Mutating a nanobody against a DUF4224 domain-containing protein

The target is a DUF4224 domain-containing protein from Comamonadaceae: MSDLTLSPDEIAAITGYRSSTRQLNQLHARGFVRAYIGPRGVVLERAHYEAVCRGEYDKRPERKAANLDFLRVGRSVA

The starting nanobody, numbered sequentially along its chain: QVQLQESGGGLVQAGGSLRLSCKASGITISDNLMTWYRQAPGKERELVALIPTLGYTYTVDSVKGRFTISRDNVQNTVYLEMNNLKPEDTAVYYCNARSIYSPLEYWGQGTQVTVSS

The predicted pose of the binder on its target:
Amino acid sequence: MSDLTLSPDEIAAITGYRSSTRQLNQLHARGFVRAYIGPRGVVLERAHYEAVCRGEYDKRPERKAANLDFLRVGRSVA
Amino acid sequence: QVQLQESGGGLVQAGGSLRLSCKASGITISDNLMTWYRQAPGKERELVALIPTLGYTYTVDSVKGRFTISRDNVQNTVYLEMNNLKPEDTAVYYCNARSIYSPLEYWGQGTQVTVSS
């Protein structure tokens, strides 16, 4: 199991789907905004998964490739 | 090049309504997860609402029932309809696009929403 990303079995277990499209749309609707479809299926970083589960959407710092400091977010914050 | 341009912000009294728009160019919104974030002074940026390419929208609990995200694929524009606004909704609101096929991500410049009590 990769420490960086969830395995295909882990993603299937948490989403209940085997289809990458259905997995991705469910993950996005649950706030896993960093998830995407790569060559081997859905890519979801473990740190991002754990952060969202704690109510910390996209908490990880982004590299400074854009004008904004972004991608820190909590699911349950108001 | 990719641009996300927010508009529709402004000053509004508590209980009022605003509709934010995010016009995209250089990408097609139907190939991206579109998200609204907000950032109040001195606070971390937080997710507000998102609309996946397919499936159900999501809004955070603090705005559930008051804010609605939608999109118009023909106009390549995403909207945030904000009703029953409260002073705690005061923030800069940012539009974000994330590719569904790569880690590529784009941000708008932001639009200020100020809700007076």
């Amino acid at each position: 199991m990769s420490d960086l990303t969830l395995s295909p079995d882990e993603i299937a277990a948490i989403t209940g789907y085997r289809s990458s499209t259905r997995q991705l749309n469910q993950l996005h609707a649950r706030g896993f905004v960093r998830a995407y479809i790569g060559p081997r299926g859905v890519v979801l970083e473990r740190a991002h998964y754990e952060a969202v589960c704690r109510g910390e959407y996209d908490k990880r710092p982004e590299r400074k490739a854009a004008n904004l400091d972004f991608l820190r977010v909590g699911r349950s914050v108001a | 090049q990719v641009q996300l341009q927010e508009s529709g912000g402004g000053l509004v009294q508590a209980g009022g309504s605003l509709r934010l728009s995010c016009k995209a160019s250089g990408i097609t919104i139907s190939d991206n997860l579109m998200t609204w974030y907000r950032q109040a002074p001195g606070k971390e940026r937080e997710l507000v609402a998102l609309i996946p390419t397919l499936g159900y929208t999501y809004t955070v609990d603090s705005v559930k029932g008051r804010f609605t995200i939608s999109r118009d694929n023909v106009q390549n524009t995403v909207y945030l309809e904000m009703n029953n606004l409260k002073p705690e909704d005061t923030a800069v609101y940012y539009c974000n696009a994330r590719s569904i096929y790569s880690p590529l991500e784009y941000w708008g410049q932001g639009t200020q929403v100020t809700v007076s009590s």

All structures here are predicted, and every verdict on binding is computed from them rather than measured.

Round 1. The binder's L54, in CDR2, makes a backbone hydrogen bond to the target's N25. What comes of L to Y at position 54?

Result: Predicted affinity is essentially unchanged, and the starting design remains the parent, the design on which mutations are made. The pose shifts and the tyrosine rests against target T21 and N25, so ring packing may simply offset the lost hydrogen bond.

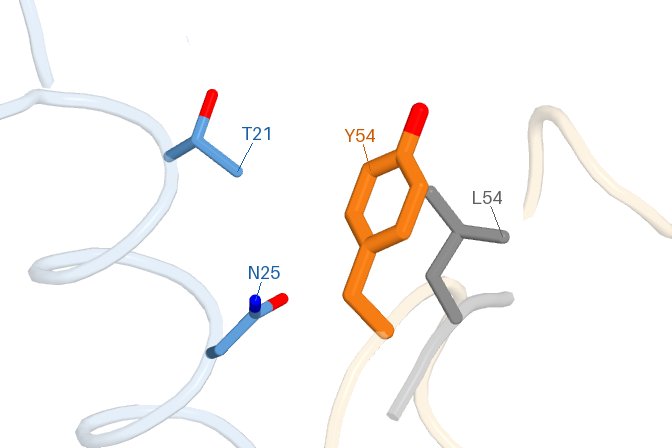
L to Y at position 54 beside target T21 and N25, with the old side chain gray, the new one orange and target residues blue. The close-ups each come from a single predicted structure, whose polar contacts are dashed; some don't hold up in repeat predictions, and the text doesn't count them.

Round 2. Binder L33, in CDR1, lies against target H28 and V33, while binder G55 grazes target N25. What follows from L to I at position 33 with G to S at position 55?

Result: The pair is predicted to destabilize the complex greatly and is dropped. No reliable pose emerges. Isoleucine branches closer to the backbone and serine permits fewer backbone conformations than glycine, so either could be responsible.

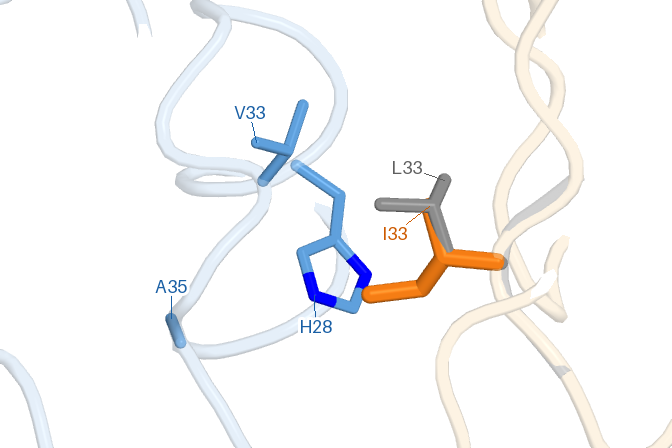
L to I at position 33, overlaid on the parent's pose near target H28, V33 and A35.

Round 3. Binder P52, in CDR2, sits against H28 and A29 on a target helix. How does P to S at position 52 fare?

Result: Predicted affinity increases, and this becomes the parent. Serine touches target N25 and hydrogen bonds to it. In the adjusted pose, binder L47 gains contact with target V33, and binder Y56 with target N25 and A29. A small polar side chain probably suits the asparagine's amide and lets neighboring residues settle in.

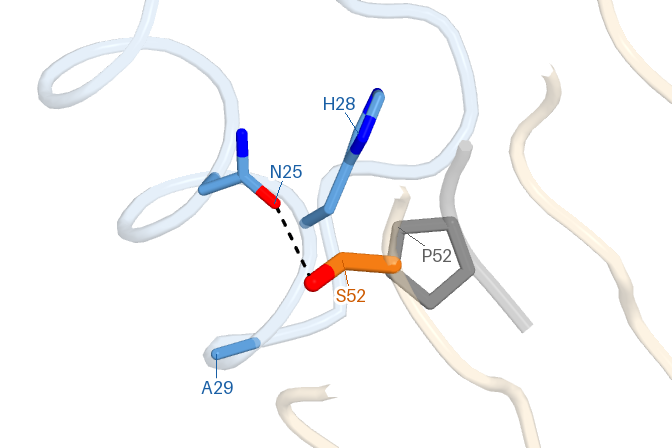
P to S at position 52, with target N25, H28 and A29.

Round 4. Binder L50 contacts target H28, and binder Y58 covers target A29, R30, G31 and Y57, hydrogen bonding to the last. What about L to S at position 50 with Y to H at position 58?

Result: The variant is predicted to bind better, and both mutations carry forward. As the pose shifts, S50 only brushes target H28, and binder Y56 no longer packs against target A29. H58 gives up target Y57 but keeps its other contacts and hydrogen bonds to the backbone of A29. That bond may help, though neither mutation is tested alone.

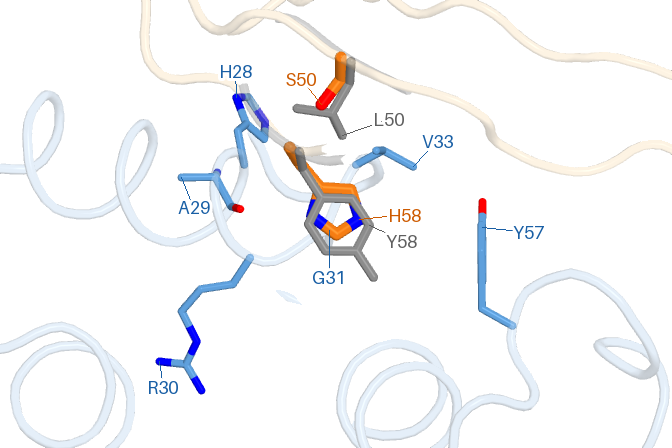
L to S at position 50 and Y to H at position 58, with target H28, A29, R30, G31 and Y57.

Round 5. Binder Y56 leans on target N25, while in CDR3, Y101 meets target I37 and S102 skims target Y36. What happens with Y to W at position 56, Y to R at position 101 and S to L at position 102?

Result: The calculation strongly disfavors the trio, and the parent stays. The nanobody cannot be placed with confidence, so no contacts show whether added bulk or added charge is at fault.

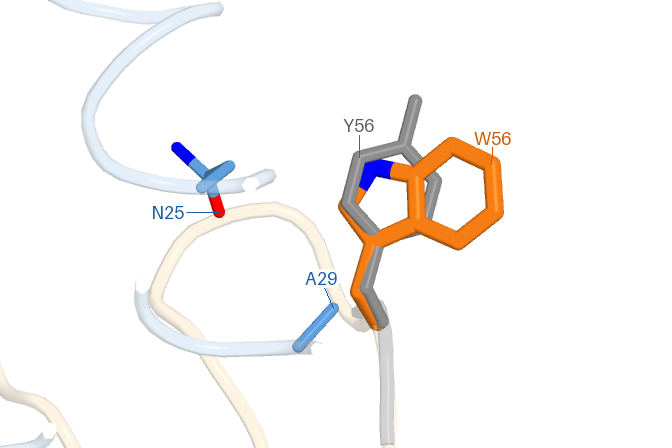
Y to W at position 56, overlaid on the parent's pose near target N25 and A29.

Round 6. Binder I100 packs against target L24, and its backbone hydrogen bonds to that of target I37. What is the effect of I to E at position 100?

Result: Predicted affinity decreases sharply, and the mutation is discarded. There is no dependable pose. Burying a charged carboxylate against leucine is probably costly, and it may also unsettle the backbone pairing.

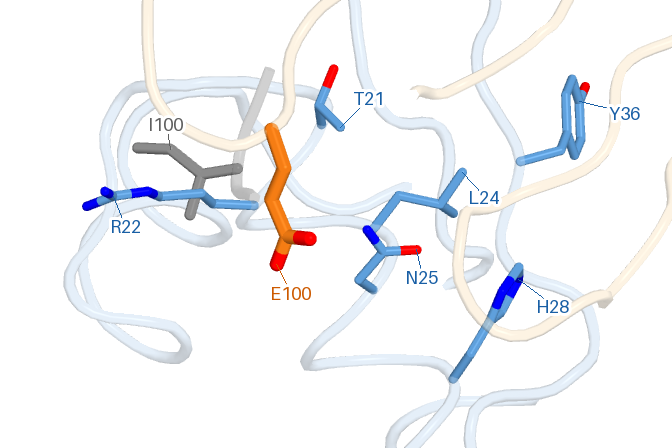
I to E at position 100, with target T21, L24, H28 and Y36 among the surrounding residues.

Round 7. Binder L54 and Y56 both touch target N25, L54 also through a backbone hydrogen bond, and binder Y101 touches target I37. What do L to F at position 54, Y to F at position 56 and Y to F at position 101 do together?

Result: This design is predicted to bind far worse and is set aside. The rings keep their packing partners, and F54 adds target T21. However, the pose moves, binder T53 and position 54 lose backbone hydrogen bonds to target N25, and binder H58 loses its bond to target A29. Packing apparently cannot cover these combined losses.

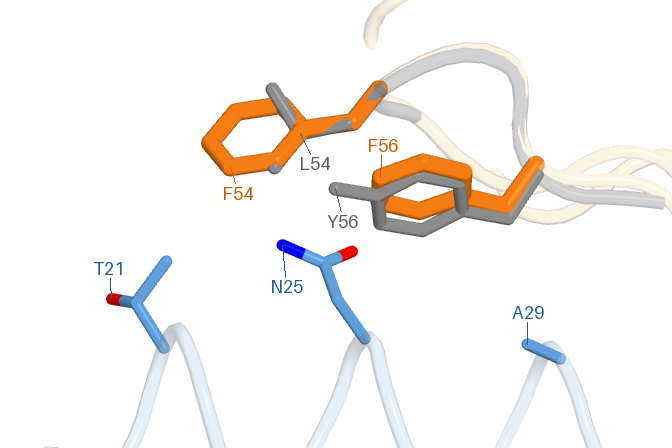
L to F at position 54 and Y to F at position 56, in the variant's pose with target T21, N25 and A29.

Round 8. Binder L33 rests on target H28 and V33, and binder S50 scarcely reaches H28. How does the complex respond to L to P at position 33 with S to L at position 50?

Result: The mutations are predicted to destabilize it, so neither is kept. P33 retains only H28, while the restored L50 touches both target residues. The shifted pose adds contacts, including a hydrogen bond from binder Y37 to target D58, so contacts alone do not explain the decline. Proline may strain the CDR1 backbone.

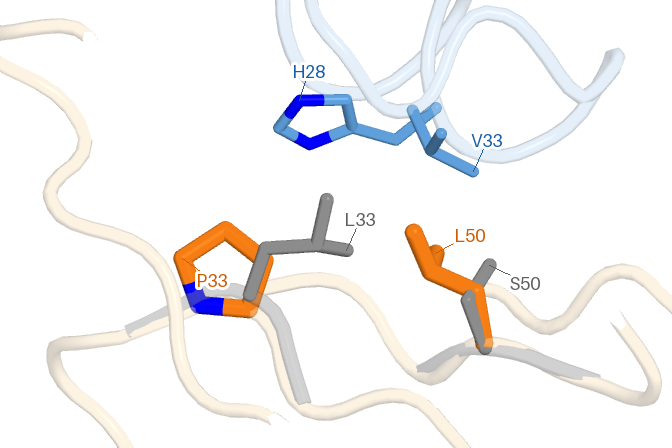
L to P at position 33 and S to L at position 50, in the variant's pose with target H28 and V33.

Round 9. Binder Y56 lies against target N25. What does Y to W at position 56 do on its own?

Result: Predicted affinity holds level, and the parent is retained. With a shift in pose, tryptophan spreads across target Y17, N25, Q26 and A29, a wider footprint that brings no evident benefit. The loss in round 5 therefore seems to involve the CDR3 mutations, alone or in combination with this one.

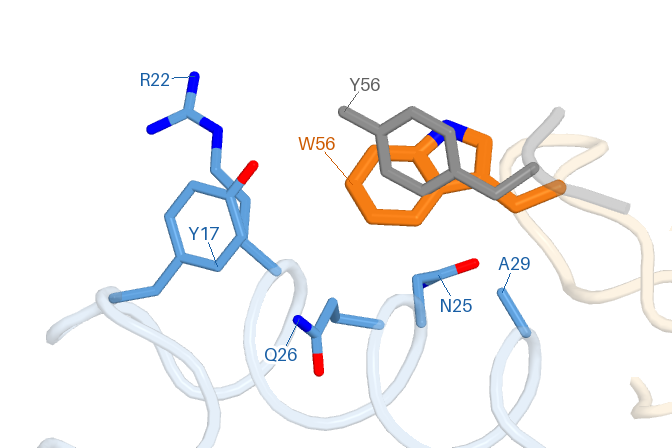
Y to W at position 56, with target Y17, R22, N25, Q26 and A29.

Round 10. Binder N32 has no consistent target contact, Y56 touches target N25, and Y101 touches target I37. What comes of N to H at position 32, Y to A at position 56 and Y to H at position 101?

Result: The calculation favors this set, which becomes the parent. H32 still lacks a steady partner, A56 just grazes target N25 and A29, and H101 lightly meets target Y36 and I37. Binder T53 and L54 also lose their hydrogen bonds to target N25. These contacts do not account for the gain, and no single mutation can take the credit.

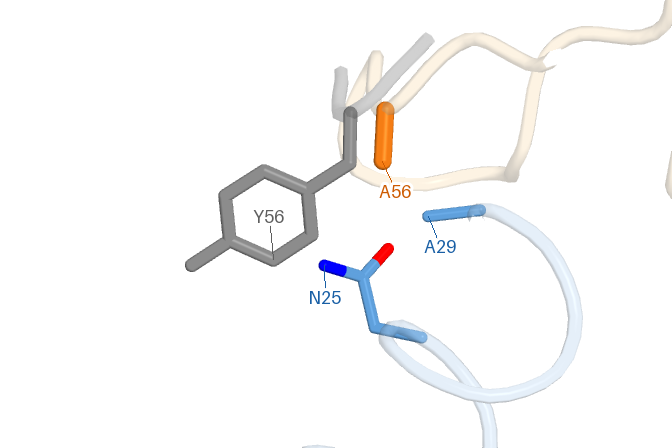
Y to A at position 56, with target N25 and A29.

Round 11. Binder L54 still packs against target N25. How does L to A at position 54 fare?

Result: A large decrease in predicted affinity leaves the parent in place, and no trustworthy pose is found. Since tyrosine is tolerated here in round 1, the position probably needs more bulk than a methyl group supplies.

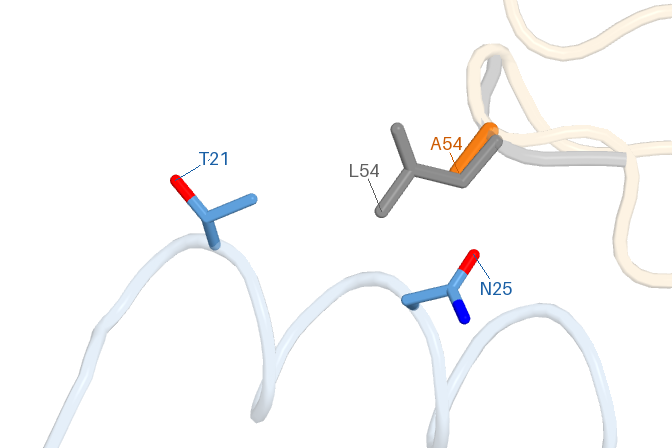
L to A at position 54, overlaid on the parent's pose near target T21 and N25.

Round 12. Binder R98 lies against the like-charged target R34, while binder S102 brushes target Y36 and binder P103 rests on it. What follows from R to L at position 98, S to L at position 102 and P to I at position 103?

Result: The nanobody is predicted to bind much worse, and the set is dropped. It docks differently, with L98 on target I14, F32, Y49 and C53, I103 on target L6, E10, I14 and Y49, and L102 without a regular partner. The greasier loop may be drawn to another patch at the expense of the original fit.

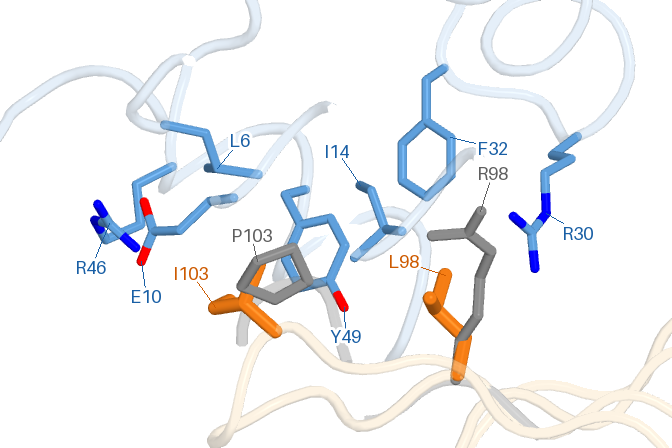
R to L at position 98 and P to I at position 103, in the variant's pose with target L6, E10, I14, F32 and Y49.

Round 13. Binder L33 contacts target H28 and V33, and binder S52 hydrogen bonds to target N25. What about L to N at position 33 with S to L at position 52?

Result: The pair is heavily disfavored by the calculation and is not kept. The binding mode is uncertain. Either mutation could be a mismatch, since one puts a polar amide beside valine and the other removes a hydrogen-bonding hydroxyl.

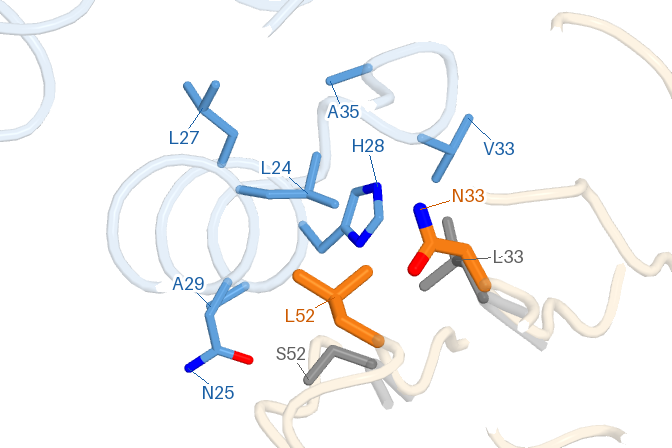
L to N at position 33 and S to L at position 52, overlaid on the parent's pose near target N25, H28, A29 and V33.

Round 14. Binder T57 makes glancing contact with target A29, and binder P103 sits on target Y36. What happens with T to Y at position 57 and P to K at position 103?

Result: Together they are predicted to destabilize the complex severely, so the parent stands. No convincing pose forms. Flexible, charged lysine may be a poor substitute for proline against an aromatic ring, although the bulky new tyrosine could also interfere.

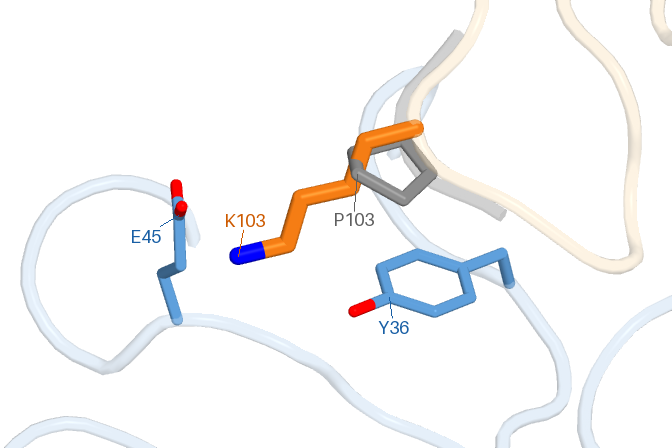
P to K at position 103, overlaid on the parent's pose near target Y36 and E45.

Round 15. Binder R98 touches target R34, bringing two positive charges close. What is the effect of R to S at position 98?

Result: Predicted affinity decreases steeply, and arginine stays. The variant has no well-defined pose. Arginine's long side chain may provide packing or support for CDR3 that outweighs the repulsion.

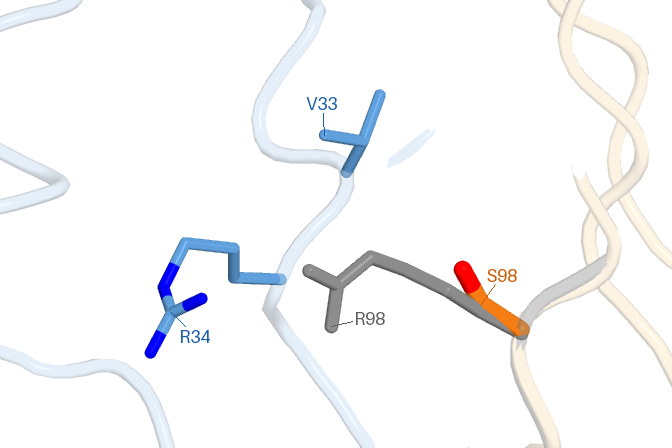
R to S at position 98, overlaid on the parent's pose near target V33 and R34.

Round 16. Binder H101 only skims target Y36 and I37. What does H to M at position 101 do?

Result: The variant is predicted to bind about as well as the parent, which is kept. The pose shifts and methionine settles against target I37, suggesting that closer packing here adds little.

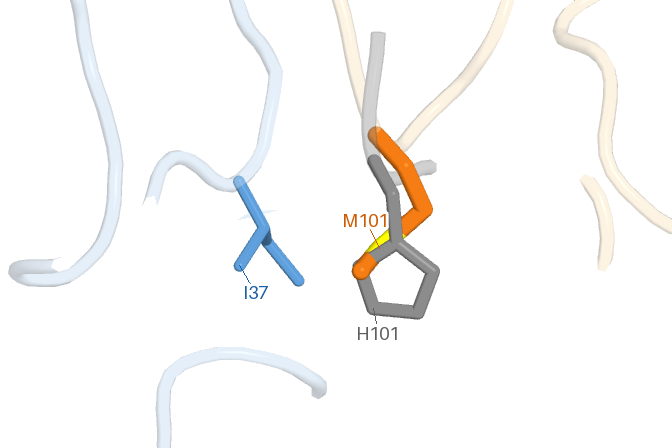
H to M at position 101, with target I37.

The best design comes from round 10 and is predicted to bind far better than the start. It carries N to H at position 32, L to S at position 50, P to S at position 52, Y to A at position 56, and Y to H at positions 58 and 101.

Its sequence is: QVQLQESGGGLVQAGGSLRLSCKASGITISDHLMTWYRQAPGKERELVASISTLGATHTVDSVKGRFTISRDNVQNTVYLEMNNLKPEDTAVYYCNARSIHSPLEYWGQGTQVTVSS

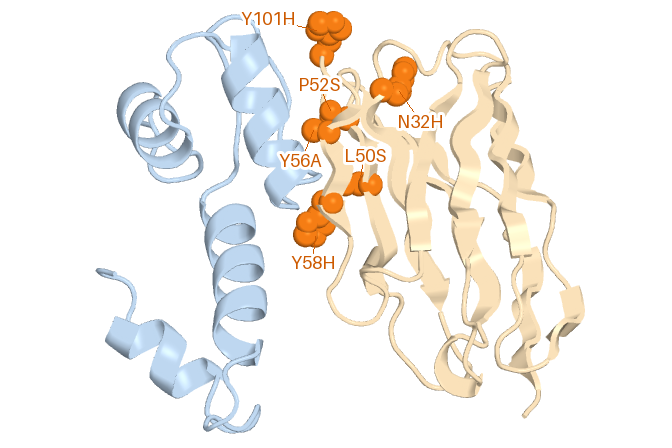
The whole final complex, with the target pale blue, the binder pale orange and side chains that differ from the start as orange spheres.

What does this target want from a binder? The predictions favor covering the target's helical stretch from L24 to R30 and the following loop through I37. Along the helix, they favor a small hydrogen-bonding residue at binder position 52 and a sizable side chain at 54, both facing target N25. Histidine at 58, which bonds to the backbone of target A29, is favored together with serine at 50.

Nonpolar packing supplies much of the rest, with binder L33 on target H28 and V33, framework L47 on target V33, and P103 on target Y36. Binder I100 meets target L24 while pairing backbones with target I37, and R98 appears worth keeping despite the nearby positive charge. Single mutations support the choices at 52, 54, 98 and 100, whereas the evidence at 33, 58 and 103 comes from combinations, and 47 is untested.

Extra contact at binder positions 56 and 101 brings no predicted gain. The calculations argue against a negative charge at 100, small side chains at 54 or 98, and making several CDR3 positions more hydrophobic at once.